# Reshaping a nanobody's grip on a mite cystatin-domain protein

## The surface under the binder

The nanobody covers a patch built from three kinds of structure: one face of a helix, the edges of several strands, and the loops beside them. The patch is mixed, with oily side chains lying next to charged and polar ones. The target is a cystatin domain-containing protein from Tetranychidae, the spider mite family; cystatins are best known as inhibitors of cysteine proteases.

Target sequence: MKLILVIAVCLIGASHQFRFGGWQTSDANSETIKDLAQVATEHRNSQINSLYYRTLVEIKSAKQQVVNGMKYELTLVLADTNCAKQDAGAKLCPVGQGAAKEECVYTIWVESTKEEPAVTSSSCTDL

Starting nanobody sequence: QVQLQESGGGLVQAGSSLRLACAATGSSSRLKAMGWYRQAPGKQRGMVAIIGIFGYANYADSVKGRFTISRDNAKNTVYLQMNSLKPEDTATYYCHALFLQRRGGKFRTYNYWGQGTQVTVSS

A model of the two together, with the target as the first chain:
């Protein structure tokens, strides 16, 4: 009975070492997630029909998945600014009082054979 | 600068086991994943197993249940335990490391590859 319990615990422990893929929560404060949030922010600004920069104000959550490379899903809050996108300091522009905000869910694939992260999906909702 | 050095390949009989090792030098917090890819003659290089920095792994369907990828953070080394080897597993096996890093104001994906180690499985 004790040996069976030890064997079962060891087998359970061994099965936990077979960590299969799927989405796992990631630390939103990590350097990796901050870097990818910047990729998403730059992508958002390249896609919107505005002359003004939209800045990242919050990383609400992050998930990651091992694939052929790494996939990341980020939930972000972005806000309007009064700085033109082409201005040298646009990325440092403060968020104005009453600025419109949006929540965006981004999926980014850091693929093993590519030179740049790829935005594979994005969906934004006005807040 | 990241450099990858593979070891552990060889010629074995079907049903045997091998363990590949890949030691990395110069790795950093920018490392996102390490893994093993293989290429048989006349085929494209394909994913075998990848392990992320938190120890979660993904496997090609053809090796699930037979191969296990693991990582020793203290030695900065990734291993591939290959059990129940089949002639279809014959290939050059490449260690791979995936980095994401800012360069010139842009984020770039950097892929580092080992020189490859031959695994040959005879019937």
């Amino acid at each position: 009975m004790k040996l069976i319990l030890v064997i079962a615990v060891c087998l359970i422990g061994a099965s936990h070492q077979f960590r299969f893929g799927g989405w796992q929560t990631s630390d939103a404060n990590s350097e990796t997630i901050k870097d990818l949030a910047q990729v998403a922010t730059e992508h958002r600004n390249s896609q919107i029909n505005s002359l003004y920069y939209r800045t990242l104000v919050e990383i609400k959550s992050a998930k990651q998945q091992v694939v052929n490379g790494m996939k990341y899903e980020l939930t972000l809050v972005l806000a309007d600014t009064n700085c033109a996108k082409q201005d040298a300091g646009a990325k440092l522009c403060p968020v104005g009082q009453g600025a419109a905000k949006e929540e965006c869910v981004y999926t980014i694939w850091v693929e093993s054979t590519k030179e740049e992260p790829a935005v594979t999906s994005s969906s934004c909702t006005d807040l | 600068q990241v450099q990858l050095q593979e070891s552990g390949g060889g010629l074995v009989q079907a049903g045997s086991s091998l363990r590949l090792a890949c030691a990395a030098t110069g790795s950093s917090s920018r490392l996102k994943a390490m893994g093993w890819y293989r290429q048989a003659p006349g085929k494209q290089r394909g994913m075998v197993a990848i392990i992320g920095i938190f120890g979660y792994a993904n496997y090609a369907d053809s090796v699930k249940g037979r191969f296990t990828i693991s990582r020793d953070n203290a030695k900065n080394t990734v291993y591939l335990q290959m059990n129940s080897l089949k002639p279809e597993d014959t290939a050059t096996y490449y260690c791979h490391a995936l980095f994401l890093q800012r360069r010139g104001g842009k984020f770039r994906t950097y892929n580092y590859w080992g020189q490859g180690t031959q695994v040959t499985v005879s019937s």

Residues are numbered sequentially along each chain, not by an antibody scheme.

On the target, the helix offers T32, D35, L36, Q38 and V39. The strands add Q64, V66, M70 and V110, and the loops contribute R19 to G21, Q24, N68, G69 and the stretch from S112 to P117. In the starting design, the binder's CDR2 lies over R19, F20, Q64 and V66. Its CDR3 reaches from the helix to the S112–P117 loop, where the binder's R108 forms a salt bridge with the target's E116. CDR1 adds K32 beside the target's T32 and A33 against M70.

Structures and effects here all come from computation, with interface scores standing in for experiment, so whether any of these designs really binds is unknown. Each variant below is compared with the best design so far.

## F107H

What happens when F107, in the binder's CDR3, becomes histidine?

Result: F107H is much inferior by the score, and the starting design remains the best so far. F107 lies against the target's D35, Q38, V39 and P117, a large aromatic side chain on a partly oily patch. With H107 the model settles on no trustworthy placement, so there are no new contacts to read. A likely reason is that histidine is more polar than phenylalanine and suits V39 and P117 less well.

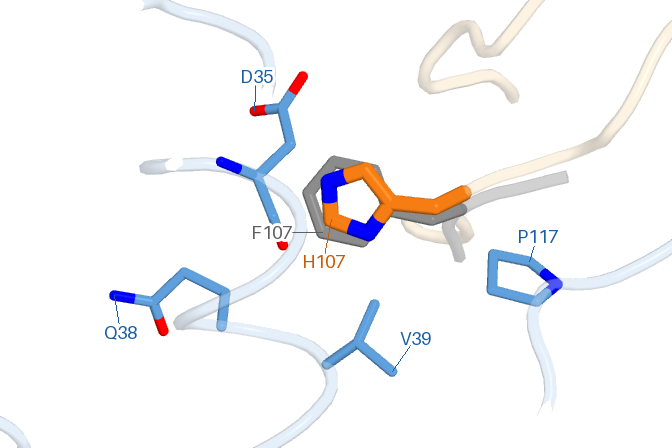
Close-up of F107H, with the old side chain in gray, the new one in orange and the target's D35, Q38, V39 and P117 in blue. The close-ups each come from a single predicted structure, whose polar contacts are dashed; some don't hold up in repeat predictions, and the text doesn't count them.

## A57Q

A57 sits in CDR2 with one of the smallest side chains available. What if it becomes glutamine?

Result: A57Q comes out far behind in the prediction and is not carried forward. In the best design so far, A57 pairs backbone to backbone with the target's R19 and G21. Glutamine has a backbone too, but its side chain is much longer, and the model no longer gives a reliable pose. Perhaps the added bulk does not fit where the two chains run so close.

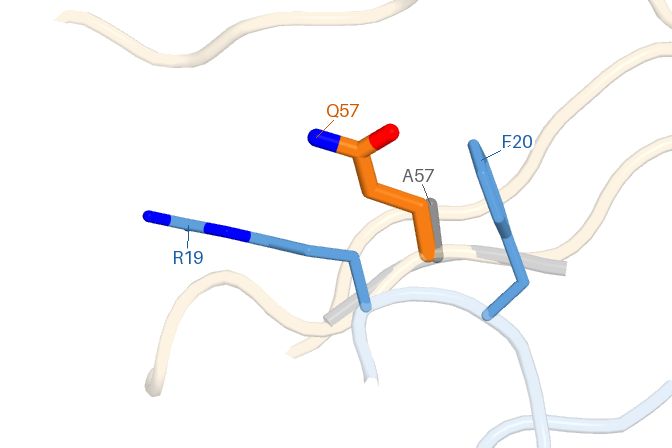
Close-up of A57Q, with the target's R19 and F20.

## N111A

N111 lies near the end of CDR3. Can its polar side chain be cut back to alanine?

Result: N111A is predicted to be tolerated, with no real change in score, and the best design so far stays as it was. The N111 side chain hydrogen-bonds to the backbone of the target's S112 and K114. A111 can only rest against S112. Elsewhere, the binder's Y37 loses its hydrogen bond to S112 and H96 its contact there, while L98 gains contacts with E111 and S112. The gains may offset the losses, though the contacts alone cannot settle it.

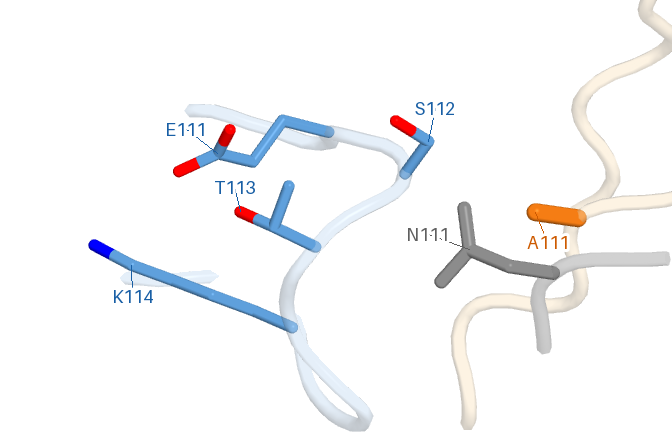
Close-up of N111A, with the target's E111, S112, T113 and K114.

## T109I

T109, also in CDR3, is small and mildly polar. What does isoleucine do in its place?

Result: T109I is predicted to bind much more tightly, and it becomes the best design so far. T109 touches the target's V110, E115 and E116, and its backbone pairs with that of E115. I109 keeps all of this and adds contacts with K114 and P117. The bigger, oilier side chain probably gains from V110 and P117. Two contacts disappear elsewhere: the binder's R30 loses its salt bridge with E31, and N111 no longer rests on S112. Neither loss prevents the large predicted gain.

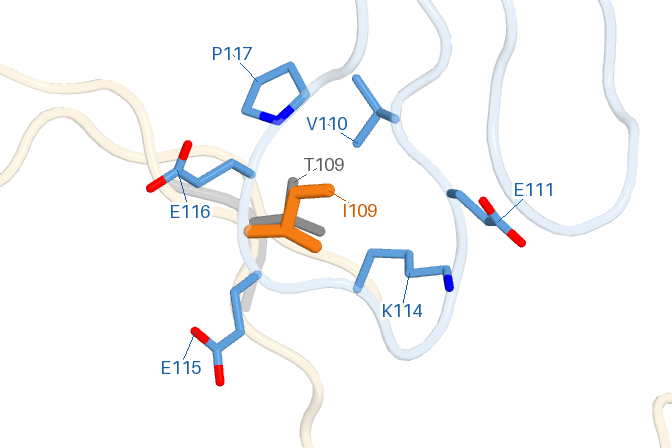
Close-up of T109I, with the target's V110, E111, K114, E115, E116 and P117.

## N58E

With I109 in place, attention returns to CDR2. What if the neutral N58 becomes glutamate?

Result: N58E is predicted to be severely damaging, so the T109I design stays the best so far. N58 lies against the target's V66, an oily strand residue. E58 brings a negative charge to that spot, and the model finds no dependable pose. Valine offers a charge nothing to pair with, which is a plausible reason for the drop.

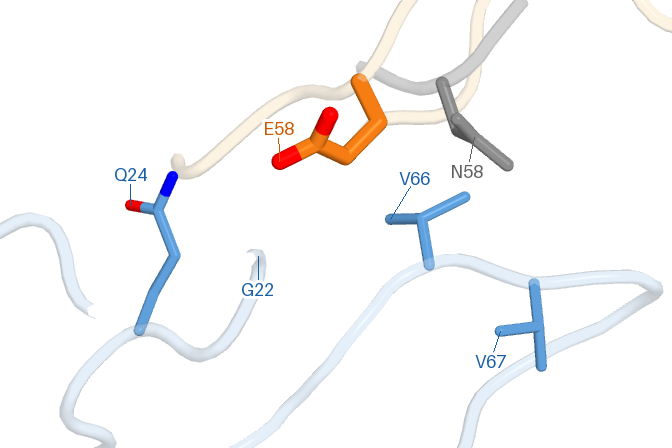
Close-up of N58E, with the target's G22, Q24, V66 and V67.

## F54L

F54 is another CDR2 residue. Does the interface need its aromatic ring, or will leucine do?

Result: F54L is superior by the score and becomes the best design so far, now carrying T109I/F54L. F54 rests on the target's Q64, and its backbone hydrogen-bonds to R19. L54 keeps the Q64 contact, but the R19 bond is not seen in this model, and the binder's L100 loses touch with V110. These contacts do not explain the gain. They show only that the aromatic ring is not required here.

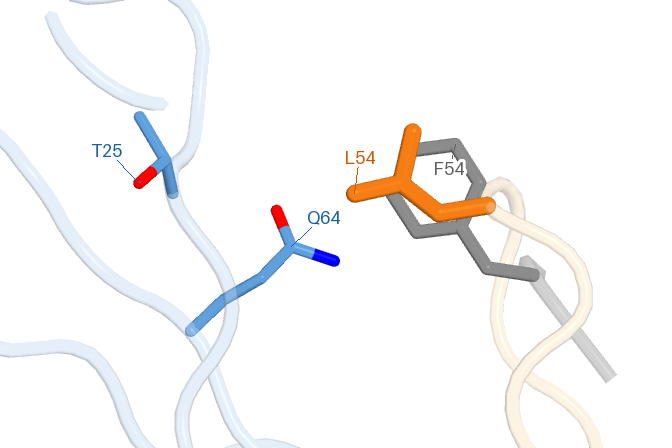
Close-up of F54L, with the target's T25 and Q64.

## I50K

I50 is an oily CDR2 residue. What if it carries a positive charge, as lysine?

Result: I50K comes out far behind in the prediction, and the best design so far is unchanged. I50 lies against the target's V66 and N68. For K50 the model offers no pose worth trusting. Lysine's charge is probably a poor match for V66, much as glutamate's may be at position 58, which touches the same valine.

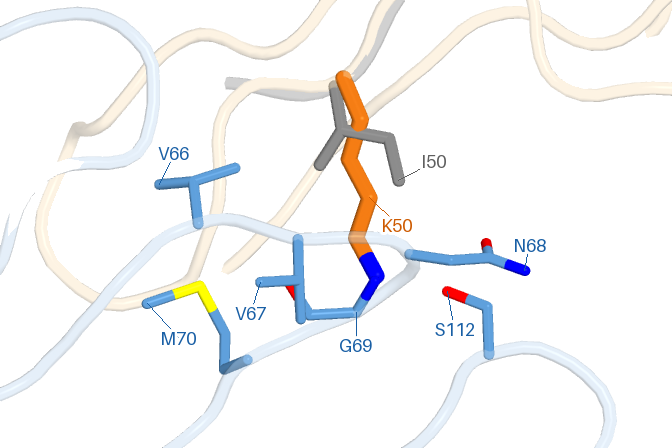
Close-up of I50K, with the variant laid onto the earlier design's pose and the target's V66, V67, N68, G69, M70 and S112 shown.

## F107L

Position 107 comes up again, now in the T109I/F54L background. What if F107 becomes leucine?

Result: F107L is predicted to be advantageous and is carried forward, making T109I/F54L/F107L the best design so far. In this background F107 touches the target's D35 and V39. L107 touches both, and adds L36 and P117. Leucine stays oily, as this patch seems to favor. Around it, the binder's R102 trades a salt bridge with E42 for one with D35, and L100 swaps P117 for V110. S29 loses a hydrogen bond to E31. The benefit may therefore not come from L107's own contacts alone.

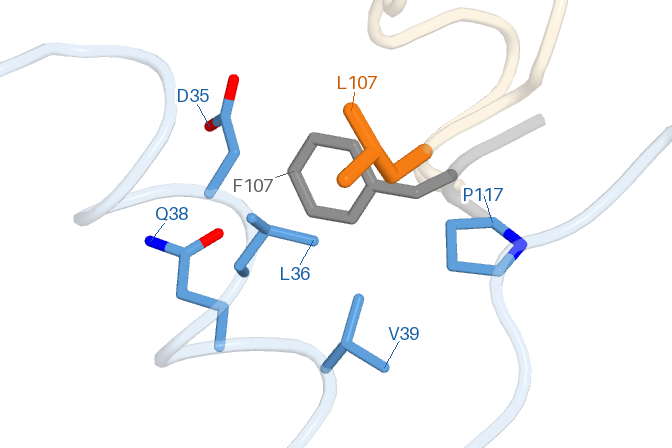
Close-up of F107L, with the target's D35, L36, Q38, V39 and P117.

## L98I

L98 is an oily residue in CDR3. Does it matter if the same number of carbons is arranged as isoleucine?

Result: L98I is predicted to be harmless, leaving the score about level and the best design so far in place. L98 rests on the target's G69 and V110, whereas I98 rests on S112. The side chain is just as oily in either form, which may be why the shift in partners costs so little.

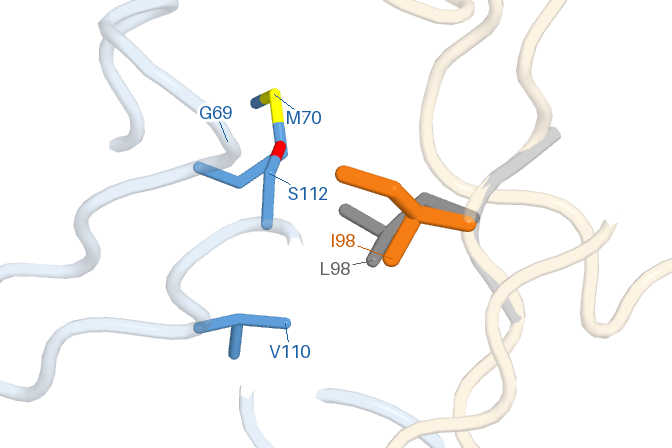
Close-up of L98I, with the target's G69, M70, V110 and S112.

## I53Y

I53, in CDR2, has no steady contact with the target. Would the larger, more polar tyrosine help?

Result: I53Y is inferior by the score and is set aside. The outcome is instructive because the contact list grows: Y53 hydrogen-bonds to the target's Q64 and rests on it, and the binder's A57 shows a backbone pairing with R19. L98 moves from G69 to S112. Nothing in these contacts explains the loss, so a new hydrogen bond is no guarantee of a better predicted interface.

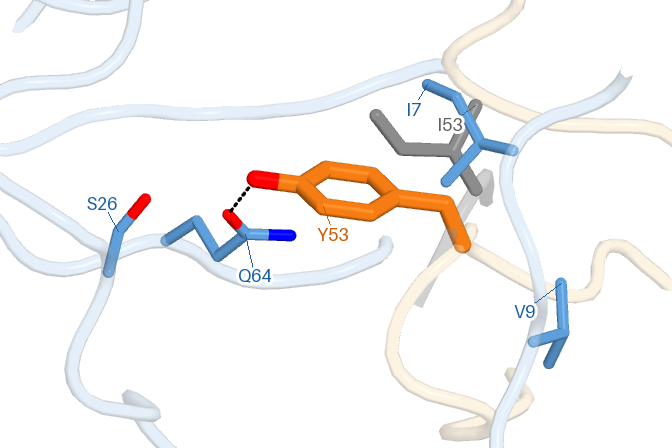
Close-up of I53Y, with the target's I7, V9, S26 and Q64.

## R30G

R30, in CDR1, formed salt bridges with E31 and D35 in the starting design, but has no steady partner in the best design so far. What if its side chain is removed altogether, as glycine?

Result: R30G is predicted to be tolerated, and the best design so far stands. G30 makes no steady contact either, and the only change noted is that the binder's L100 now touches P117. With no settled partner for R30, there was probably little to lose.

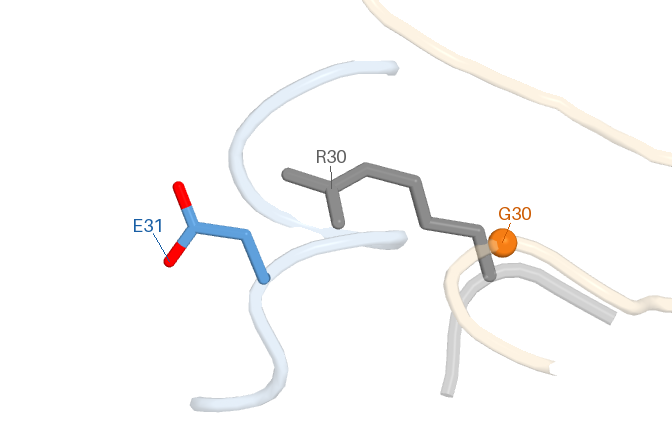
Close-up of R30G, with the target's E31.

## L54T

Position 54 now holds leucine. Can the smaller, polar threonine replace it?

Result: L54T comes out level in the prediction, so L54 is kept. In the best design so far, L54 rests on the target's Q64 and its backbone hydrogen-bonds to R19. T54 gives up both and hydrogen-bonds to Q24 instead. One polar contact may make up for what is lost.

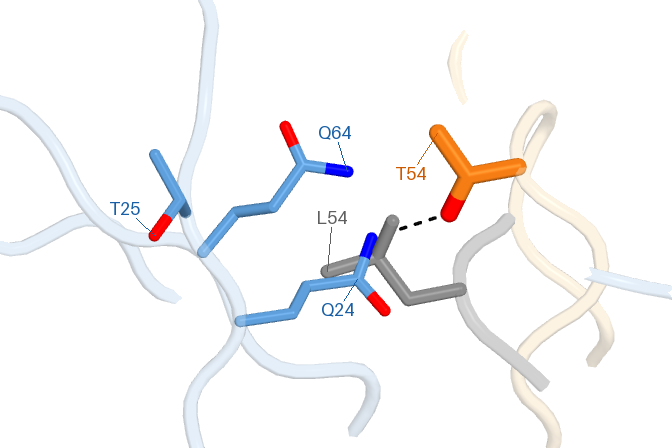
Close-up of L54T, with the target's Q24, T25 and Q64.

## L54R

What about a long, positively charged arginine at the same position?

Result: L54R is predicted to be harmless, again with no meaningful change, and the best design so far is kept. R54 retains the backbone hydrogen bond to the target's R19, and its side chain reaches the backbone of T25. It gives up the Q64 contact. Position 54 thus accepts oily, polar and charged side chains, perhaps because polar partners lie within reach.

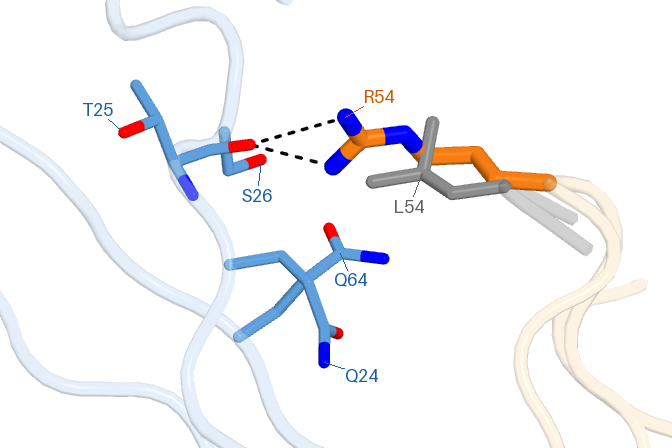
Close-up of L54R, with the target's Q24, T25, S26 and Q64.

## L107N

L107 faces the target's helix, where D35 could take a hydrogen bond or a polar neighbour. Would asparagine serve better?

Result: L107N is predicted to bind more weakly, and L107 stays. N107 does form a side-chain hydrogen bond to the backbone of D35, and it still touches D35, V39 and P117. It loses L36, however, and the binder's R102 loses its salt bridge with D35. Polar asparagine is probably a weaker match for the oily residues here, though the lost salt bridge may also contribute.

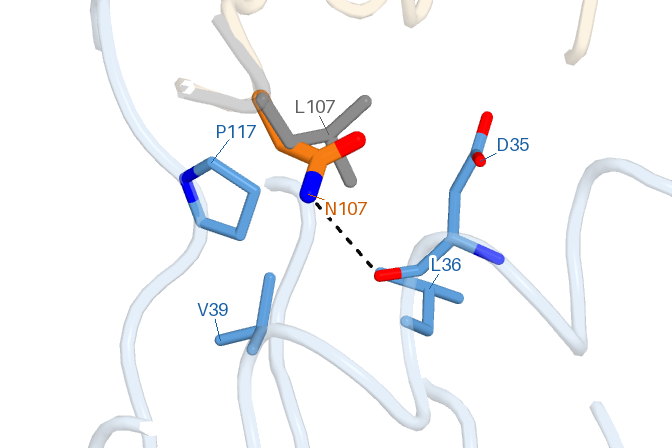
Close-up of L107N, with the target's D35, L36, V39 and P117.

## Y56G

Y56 is a large aromatic residue in CDR2. What if everything beyond its backbone is taken away, as glycine?

Result: Y56G is predicted to be tolerated, with a score close to that of the best design so far, which remains in place. Y56 rests on the target's R19 and Q24, while G56 makes only faint contact with Q24 and V66. Next door, the binder's L54 gains a backbone hydrogen bond to Q24 and rests on it, which may compensate.

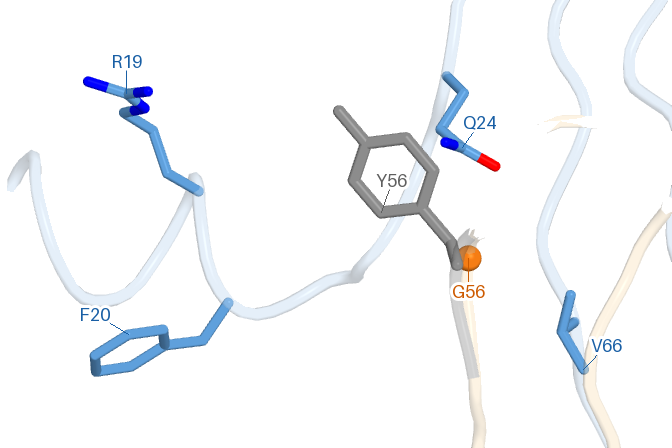
Close-up of Y56G, with the target's R19, F20, Q24 and V66.

## N111R

N111 accepted alanine earlier. Does it accept a long, positively charged arginine?

Result: N111R comes out behind in the prediction, and the best design so far is unchanged. The contacts look richer: R111 hydrogen-bonds to the backbone of the target's S112 and K114, where N111 reaches only K114, and it also rests on S112 and T113. H96 and R108 of the binder gain contacts too. One possible cost is placing arginine's positive charge near that of K114, a problem neutral alanine would not have.

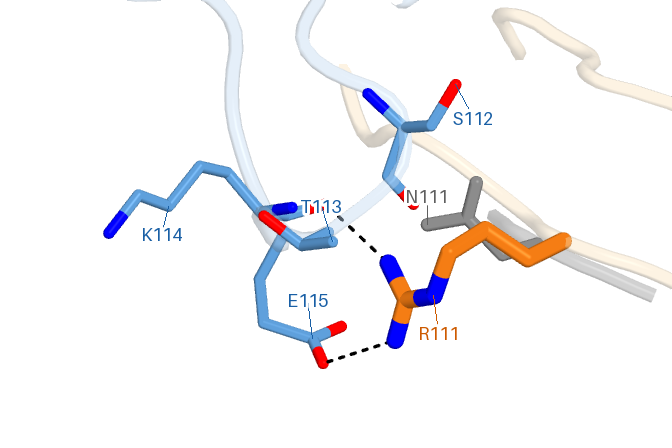
Close-up of N111R, with the target's S112, T113, K114 and E115.

## The overall best design

The best design overall is T109I/F54L/F107L, which is predicted to be far superior to the starting nanobody.

Final nanobody sequence: QVQLQESGGGLVQAGSSLRLACAATGSSSRLKAMGWYRQAPGKQRGMVAIIGILGYANYADSVKGRFTISRDNAKNTVYLQMNSLKPEDTATYYCHALFLQRRGGKLRIYNYWGQGTQVTVSS

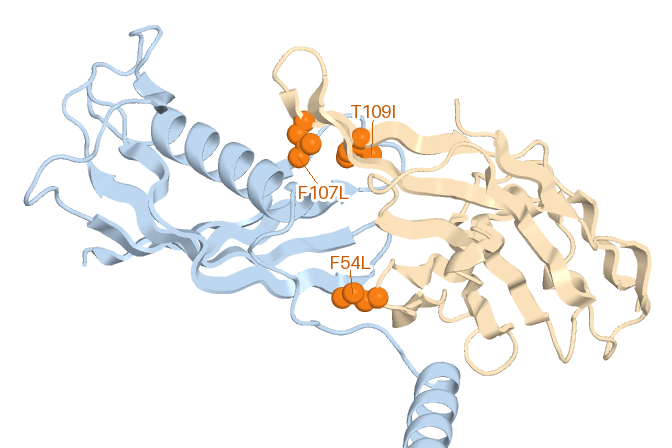
The whole final complex, with the target in pale blue, the binder in pale orange and the side chains that differ from the start as orange spheres.

## What this target wants from a binder

The predictions favor an oily CDR3 at two positions. At 109, isoleucine beside V110 and P117 gives the one large gain, with the backbone pairing to E115 kept. At 107, facing D35, L36, V39 and P117, leucine scores above phenylalanine, while polar histidine and asparagine both fall behind the residues they replace. Position 98 accepts leucine or isoleucine; nothing polar was tried there.

In CDR2, the predictions favor keeping charge away from V66: lysine at 50 and glutamate at 58 are both severely damaging. They also favor a small residue at 57, where the backbones meet, although glutamine is the only replacement tried. Position 54 is forgiving. Leucine improves on phenylalanine, and threonine and arginine then match leucine.

Some contacts matter less than they appear to. Y56 and R30 can each become glycine, and N111 can become alanine, with little predicted change. Conversely, tyrosine at 53 and arginine at 111 add contacts yet score worse. For this target, the predictions favor matching oily side chains to oily patches over simply collecting more hydrogen bonds.